# Binder variants against homoarginine-6-hydroxylase

The target was homoarginine-6-hydroxylase 2-ODD-C23.2 from Arabidopsis thaliana.

Target sequence: MVIYHRKVVFTYVRAKRFYHFLNIEMVTDFKSLLPVIDISPLLAKCDDFDMAEDAGVVEVVGKLDRACRDVGFFYVIGHGISDDLINKVKEMTHQFFELPYEEKLKIKITPTAGYRGYQRIGVNFTSGKQDMHEAIDCYREFKQGKHGDIGKVLEGPNQWPGNPQEYKDLMEKYIKLCTDLSRNILRGISLALGGSPYEFEGKMLRDPFWVMRIIGYPGVNQENVIGCGAHTDYGLLTLINQDDDKTALQVKNVDGDWIPAIPIPGSFICNIGDMLTILSNGVYQSTLHKVINNSPKYRVCVAFFYETNFEAEVEPLDIFKEKHPRKETSQVAKRVVYGQHLINKVLTTFANLVENS

Starting minibinder: SEELINQATWLLADVKHLIYSARMLMHQGDLEEARRLLQEATELINKAQEIVDRALKLNPDSEEAKRLLEHVKLSIDNLEQLLEEIKN

In silico complex, binder last:
């Protein structure tokens, strides 16, 4: 056990440190590795009015710009969320998914529950192929009537597991921390795009909706089992907290190659979504990714999706149209109403879920 | 009082953006536009202060309102500093 844990840690960290330490071997295949970004200089200054001028912030912003222009995925370290909390989130999620099926069904997803709750293994499909995972779907809670008729289908509380008993309180704390972290990363991304830090905190963006998918991938004895088919994320930014003992996430790079997202203990995997692509005027592209399971071990992944305001009409921001103009021949910027898009997807996903049960 | 917290939060976000923009304009030498933004920020921060004070009267133990009051004070200090700098 100790040798295995030491070997796994040394494999991930040593590859990064080996390239930096030797310098002559810092030439990495950038197309085969995801960037690792220490955002602690950004977080130290994110509330300062002159943050854009700080040398540490400038360095982080440059790394964010390169990562978002290239693969659209990166590891985040120096994020300030404790290892104990990150691990407890996964540990309690393991405990819930280990319960008997009939216990998990007590919080099953239904329209009456606002399309929140548990989904059993094998009822989700991506591009016509079965996804071998189970999940809990959670959404930001909001006051009845706040989002009109469109939002009505998502009204009501999340269905949190009652076993383990502390699960709800843990996850609500975690969600607040992820929301704050995502906002601060987006300040860095805004600077990377040439805006003020606050371009993603404007009227339609400063009260973000969020989505959380709490996913369990059963162990498999076969190779190349689809845990989650290829897709892009809808929102602005995704934070992924996953088990670190097997690589299953694959990311499509700019050359069209699938590259592995090797887990780095204590990090988040962070990626950009479709709304950020629109808001950035296409400068940053959301990235196809999938989960392919080859492990006999059960794996947990907790994905937090930082979105726009529910009612946002999403179009390229004027400052990014000005700084990053499109060519005249590619002139149509799509305007998307986020809440309508989300609801359409929720209803379609549930209809497919019922049809394939 | 949750509505007051939200209103103050949104006003303070606008104030932070105005102060940032005014600082950038001062660095570029556009002092007339910077003054206009600082005047707008002054109006908004005074409104935010009033809303935070009302929230604290309704619930003196609100940690959110206390945090907002601290941000209001910091924004006022920065605004006053920039207003003094633009005079010189």
């Amino acid at each position: 056990m100790v040798i295995y844990h030491r070997k796994v840690v040394f494999t991930y960290v040593r590859a990064k440190r080996f390239y930096h330490f030797l310098n002559i071997e810092m030439v990495t295949d950038f197309k085969s590795l995801l960037p690792v970004i220490d955002i602690s200089p950004l977080l130290a200054k994110c509330d300062d009015f002159d943050m854009a001028e700080d040398a540490g912030v400038v360095e982080v912003v440059g790394k964010l710009d390169r990562a978002c222009r290239d693969v659209g995925f990166f590891y985040v370290i120096g994020h300030g969320i404790s290892d104990d909390l990150i691990n407890k989130v996964k540990e309690m999620t393991h405990q819930f998914f280990e319960l008997p099926y009939e216990e998990k069904l007590k919080i099953k997803i239904t329209p009456t529950a606002g399309y929140r709750g548990y989904q059993r293994i094998g009822v989700n499909f991506t591009s016509g192929k079965q996804d071998m995972h189970e999940a809990i779907d959670c959404y930001r809670e909001f006051k009845q009537g706040k989002h009109g008729d469109i939002g009505k289908v998502l009204e009501g509380p999340n269905q949190w597991p009652g076993n383990p008993q502390e699960y709800k309180d843990l996850m609500e704390k975690y969600i607040k921390l992820c929301t704050d972290l995502s906002r601060n990363i987006l300040r860095g991304i805004s600077l990377a795009l040439g805006g003020s830090p606050y371009e993603f905190e404007g009227k339609m963006l400063r009260d973000p909706f969020w989505v959380m998918r709490i996913i369990g991938y059963p162990g498999v004895n076969q190779e190349n089992v689809i845990g989650c088919g290829a897709h892009t994320d809808y929102g602005l930014l995704t934070l992924i907290n996953q088990d670190d003992d097997k690589t299953a996430l694959q990311v499509k790079n700019v050359d069209g190659d699938w590259i592995p997202a090797i887990p780095i203990p204590g990090s988040f995997i962070c990626n950009i979504g479709d709304m950020l692509t629109i808001l950035s005027n296409g400068v940053y592209q959301s990235t196809l990714h999938k989960v392919i399971n080859n492990s006999p071990k059960y794996r947990v992944c907790v994905a937090f999706f930082y979105e726009t305001n529910f009612e946002a009409e999403v179009e390229p921001l004027d400052i990014f149209k000005e700084k990053h103009p499109r060519k005249e021949t590619s002139q149509v910027a799509k305007r998307v109403v986020y809440g309508q898009h989300l609801i359409n997807k929720v209803l379609t996903t549930f209809a497919n879920l019922v049809e394939n049960s | 009082s949750e509505e007051l917290i939200n209103q103050a939060t949104w006003l303070l976000a606008d104030v932070k953006h105005l102060i940032y923009s005014a600082r950038m304009l001062m660095h570029q030498g556009d002092l007339e536009e910077a003054r206009r933004l600082l005047q707008e920020a002054t109006e908004l921060i005074n409104k935010a202060q009033e809303i935070v004070d009302r929230a604290l009267k309704l619930n003196p133990d609100s940690e959110e309102a206390k945090r907002l009051l601290e941000h209001v004070k910091l924004s006022i200090d920065n605004l006053e500093q920039l207003l003094e700098e633009i005079k010189n």

All structures and binding outcomes here were predicted by computer, not measured.

## Variant 1: I19Y

With I19Y, recognition of the target was predicted to continue essentially unaltered. The starting design could not be placed reliably on the target, whereas the new Tyr19, on binder helix 1, rested against target Phe49. Pairing these aromatic rings brought no clear advantage, so the starting design remained the template, the best design so far and the basis for the next edits.

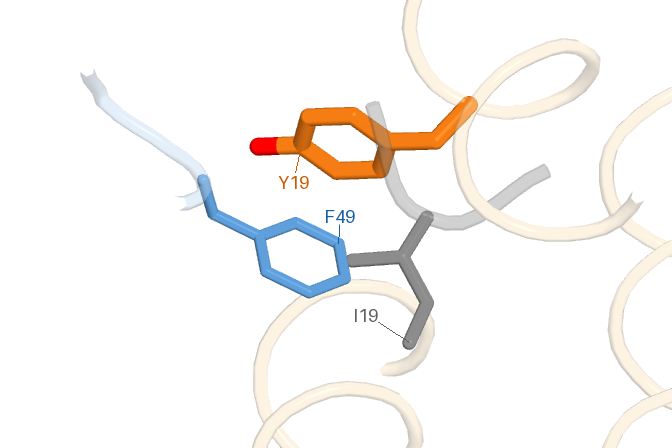
I19Y near target Phe49, with the old side chain in gray, the new one in orange and the target residue in blue. Dashes in these pictures mark polar contacts in a single prediction; some don't hold up in repeat predictions, and the text doesn't count them.

## Variant 2: H17Y and S75E

Binding was evaluated for H17Y with S75E, which together hurt it in the prediction. Helix 1 received a larger ring and helix 3 a negative charge. Neither template nor variant had a dependable pose, so contacts could not explain the decline. Both edits were dropped.

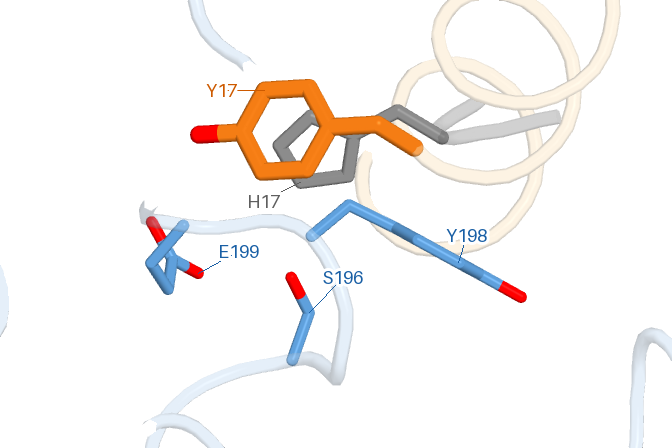
H17Y with target Ser196, Tyr198 and Glu199.

## Variant 3: D14I

The modelled interaction of the D14I variant lost strength against the template. A hydrophobic side chain replaced a carboxylate on helix 1. The charge may have been useful, but the binder's placement was uncertain both before and after. Asp14 stayed.

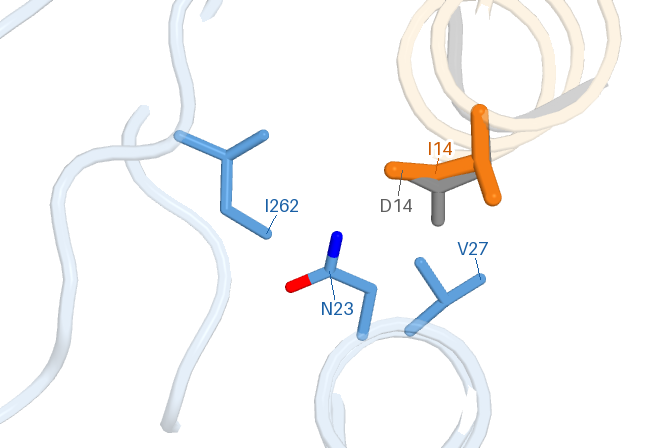
D14I with target Asn23, Val27 and Ile262, the old binder laid onto the new pose.

## Variant 4: L74K and S75A

The variant carrying L74K and S75A was compared with the template, and its predicted binding was judged better. The binder now took a defined position, with Ala75 on helix 3 lying against target Phe49 and Lys74 just grazing that ring. A methyl group plausibly suited the aromatic surface better than serine's hydroxyl, although neither edit was tested alone. This variant became the template.

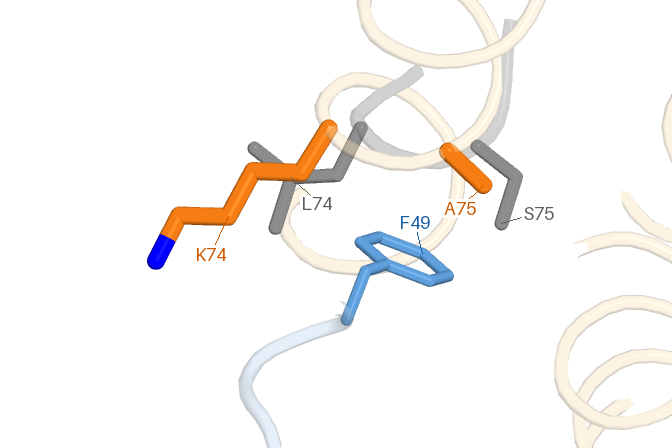
L74K and S75A beside target Phe49.

## Variant 5: Y20H and K74L

With Y20H and K74L, predicted recognition deteriorated sharply. Binder Tyr20 had covered target Ser196 and Pro197, and binder Lys74 had brushed target Phe49, but the variant had no reliable placement. The smaller histidine may have covered the proline poorly, though the return of leucine could also have contributed. The template was kept.

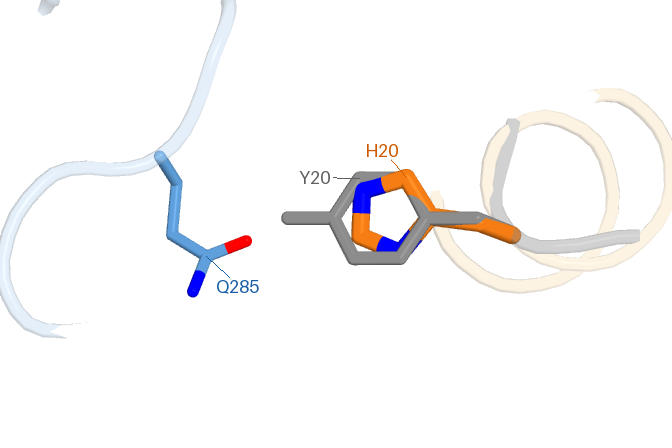
Y20H with target Gln285, the old binder superposed on the new pose.

## Variant 6: K74L and A75F

Binding was computed for K74L with A75F, and the pair hurt it badly. Both positions had faced target Phe49, and afterwards no trustworthy pose remained. Phenylalanine may have been too bulky where alanine had fitted, but K74L, shared with variant 5, was an equally possible cause. Neither edit was retained.

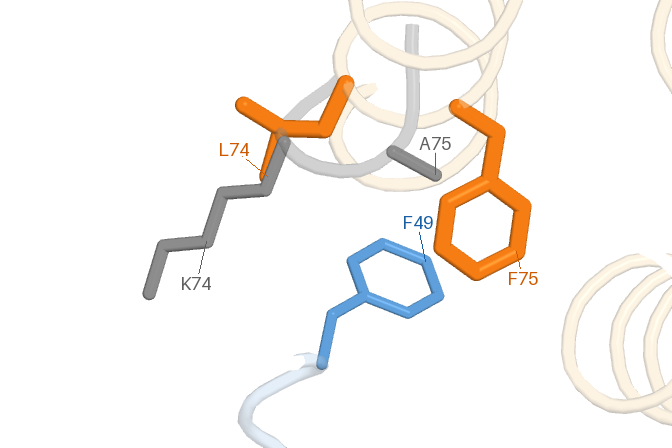
K74L and A75F near target Phe49.

## Variant 7: K16I

The predicted interaction of the K16I variant was weaker than the template's. Lys16 on helix 1 had lain against target Phe49 and Tyr198, close to the like charge of target Arg187. Isoleucine removed that charge and still touched both rings, but the binder shifted.

Binder Trp10 moved from target Asp207 to Glu201, while binder Leu12 and Ala13 met target Phe49 and Tyr198, respectively. Meanwhile, binder Ile19 left target Phe49, and binder Tyr20 left target Pro197. Lysine apparently helped hold the helix in register despite the nearby arginine, and it was kept.

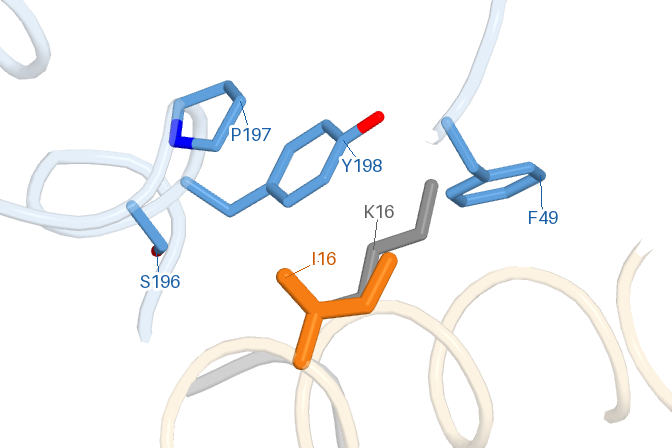
K16I with target Phe49, Ser196, Pro197 and Tyr198, the old binder overlaid on the new pose.

## Variant 8: A13T

Set against the template, the A13T variant was judged far better in predicted binding. Ala13 on helix 1 had scarcely reached target Glu201, whereas threonine nestled against both Glu201 and Tyr198. Its short, branched side chain probably filled a gap, offering a methyl and a hydroxyl to a partly aromatic, partly polar surface. This single edit was carried into the template.

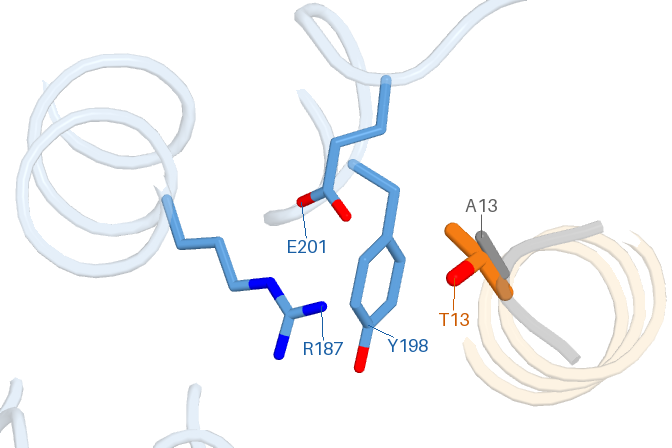
A13T among target Arg187, Tyr198 and Glu201.

## Variant 9: R23H and N78H

With R23H and N78H, recognition was expected to stay about the same. Arg23 on helix 1 had formed a salt bridge with target Glu53, which His23 only skimmed. On helix 3, His78 leaned on target Phe49 as asparagine had.

Binder Trp10 also lost its hydrogen bond to the backbone of target Arg206, and binder Lys16 its salt bridge with target Asp47. The contacts did not explain why these losses cost so little. The template was unchanged.

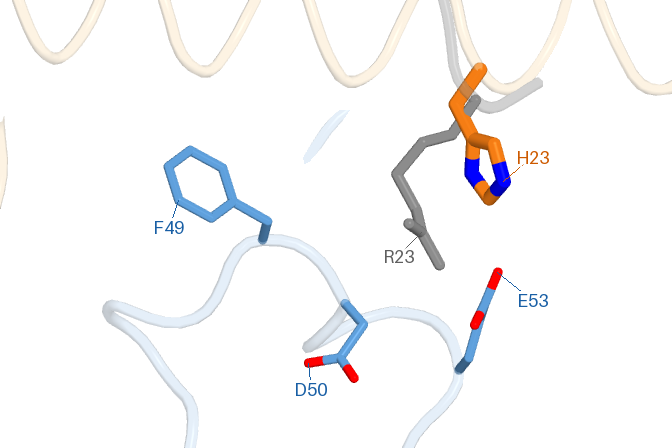
R23H with target Phe49, Asp50 and Glu53.

## Variant 10: H17A and R23W

Binding was modelled for H17A with R23W, a combination that hurt it. Binder His17 had hydrogen-bonded to target Ser196 and Glu199 while touching Tyr198, and alanine kept only the Tyr198 contact. Binder Trp23 spread over target Phe49, Asp50 and Glu53 but gave up the salt bridge.

Elsewhere, binder Thr13 gained a hydrogen bond to target Glu201 but left Tyr198, and binder Lys16 and Ala75 left target Phe49. New contacts from binder Glu64 and Arg67 to target Lys176 and Asp180, respectively, did not compensate. Since variant 9 had tolerated losing Arg23, the missing His17 bonds were a plausible cause, as was tryptophan's bulk. Both edits were discarded.

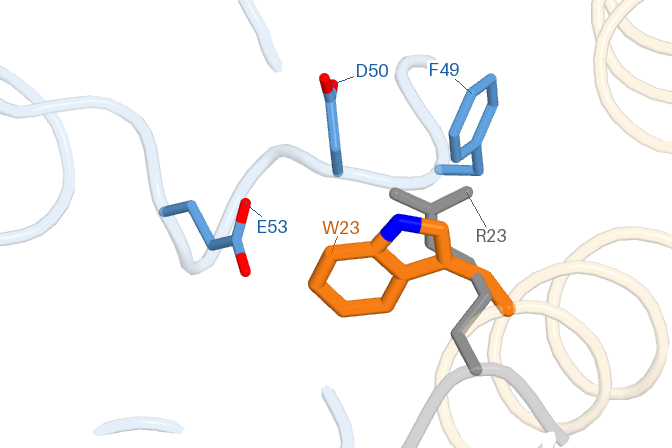
R23W alongside target Phe49, Asp50 and Glu53.

## Variant 11: T9D and N78R

The computed interaction of the variant with T9D and N78R gained strength over the template. Position 9 on helix 1 made no lasting target contact as either residue. Binder Arg78 preserved asparagine's contact with target Phe49 and added a salt bridge to Asp50, while binder Arg23 gained a hydrogen bond to the Phe49 backbone.

Arginine's long chain and charged tip suited a ring flanked by an acid, making N78R the likelier contributor, although it was not isolated. Both edits entered the template.

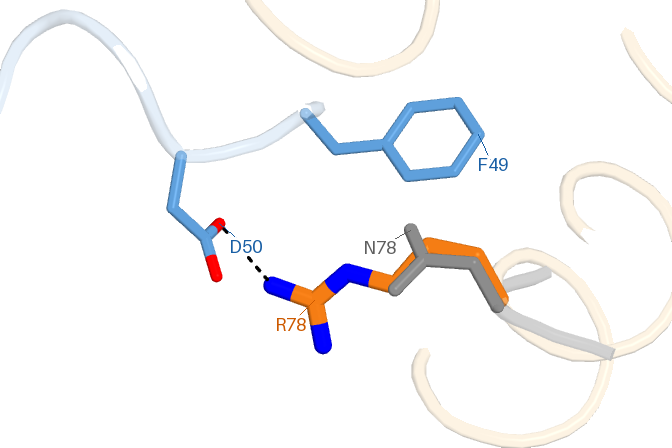
N78R beside target Phe49 and Asp50.

## Variant 12: Y20N and H71K

The variant with Y20N and H71K was weighed against the template, and its predicted binding was judged far worse. Binder Asn20 still met target Ser196 but no longer Pro197. On helix 3, Lys71 turned a glancing contact with target Asp47 into packing and a salt bridge, and binder Glu64 paired with target Lys176.

However, binder Lys16 and Arg23 lost their hydrogen bonds to the target backbone, and binder His17 lost its bond to target Ser196. As in variant 5, removing Tyr20 accompanied a large decline, suggesting that its ring mattered, though another edit again clouded the cause. The template stood.

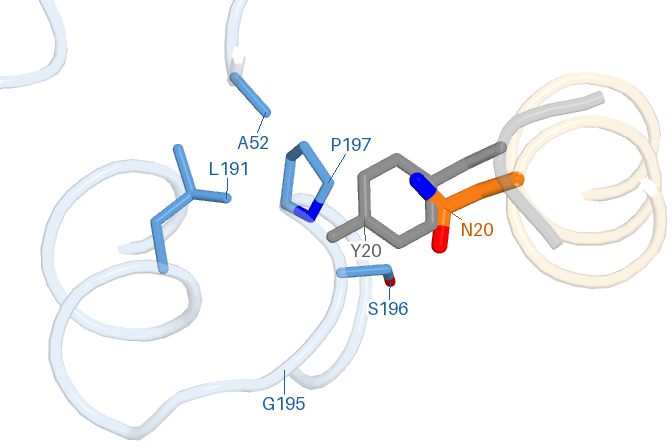
Y20N with target Ala52, Leu191, Gly195, Ser196 and Pro197.

## Variant 13: K74I

With K74I, predicted recognition continued much as before. Binder Ile74 sat against target Phe49, which lysine had only brushed, while binder Arg23 lost its hydrogen bond to that residue's backbone. These changes may have offset each other, and a charge at position 74 appeared dispensable in this template. Lys74 stayed.

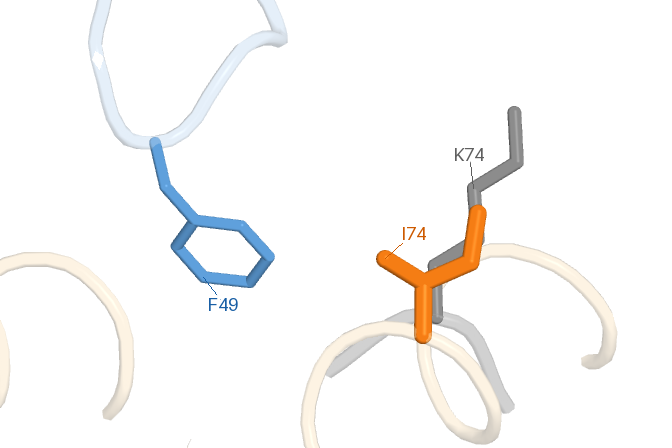
K74I next to target Phe49.

## Variant 14: W10L and T13R

Binding was evaluated for W10L with T13R, which were predicted to hurt it severely. Binder Trp10 had lain across target Arg206 and Asp207 and hydrogen-bonded to the Arg206 backbone. Leucine, lacking a side-chain donor, kept only the packing against Arg206.

Binder Arg13 bonded to that backbone and formed a salt bridge with target Glu201, but it lost threonine's contact with target Tyr198, pressed against Arg183 and approached Arg187. Binder Lys16 also lost its hydrogen bond to the backbone of target Asp47. Charge repulsion, loss of the indole ring or both could have caused the decline. Neither edit was kept.

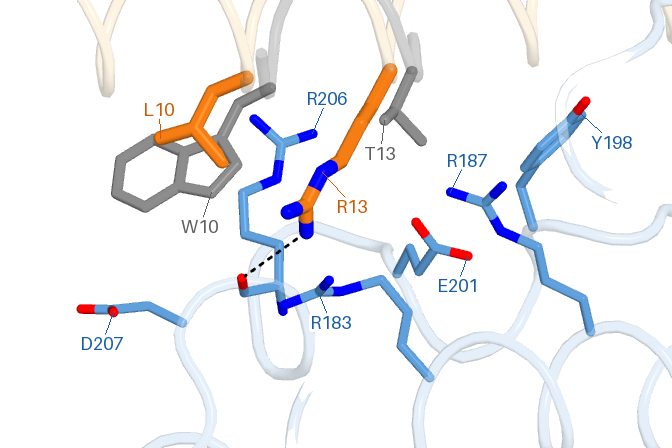
W10L and T13R with target Arg183, Arg187, Tyr198, Glu201, Arg206 and Asp207.

## The resulting design

Variant 11 ranked best overall, with predicted binding far better than that of the starting design. It carried T9D, A13T, L74K, S75A and N78R.

Final sequence: SEELINQADWLLTDVKHLIYSARMLMHQGDLEEARRLLQEATELINKAQEIVDRALKLNPDSEEAKRLLEHVKKAIDRLEQLLEEIKN

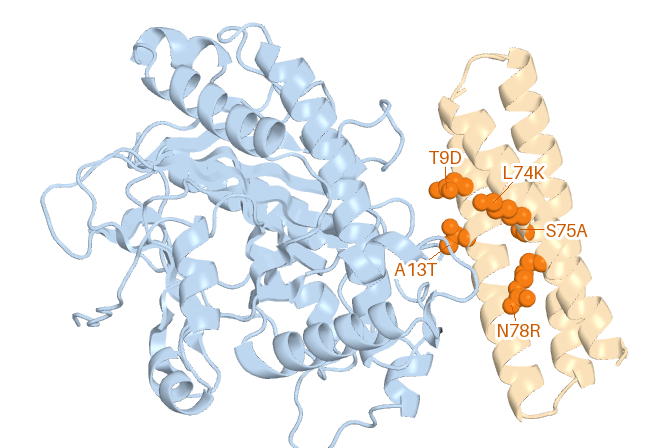
The whole final complex, with the target pale blue, the binder pale orange and side chains that differ from the start as orange spheres.

## What the predictions favored

On helix 1, the predictions favored a compact threonine at position 13 against target Tyr198 and Glu201, and lysine at 16, reaching past target Phe49 and Tyr198 to Asp47. They also favored aspartate at 14, which paired with target Arg206 in the final complex. Single edits supported these choices. Paired edits suggested, less firmly, keeping hydrogen-bonding rings at Trp10 and His17 and the broad ring of Tyr20 over target Pro197.

Around target Phe49, the preferred binder offered nonpolar packing from Ile19 and a small Ala75, while its Arg23 and Arg78 met the neighboring target acids, both reaching Asp50 and Arg23 also Glu53. Binder positions 19, 23 and 74 tolerated some substitution.

The predictions argued against isoleucine at 14 or 16 and, more tentatively, against arginine at 13, smaller side chains at 10, 17 or 20, leucine at 74, and bulky or acidic residues at 75. An added salt bridge was no guarantee of better predicted binding when existing packing and hydrogen bonds were lost along the way.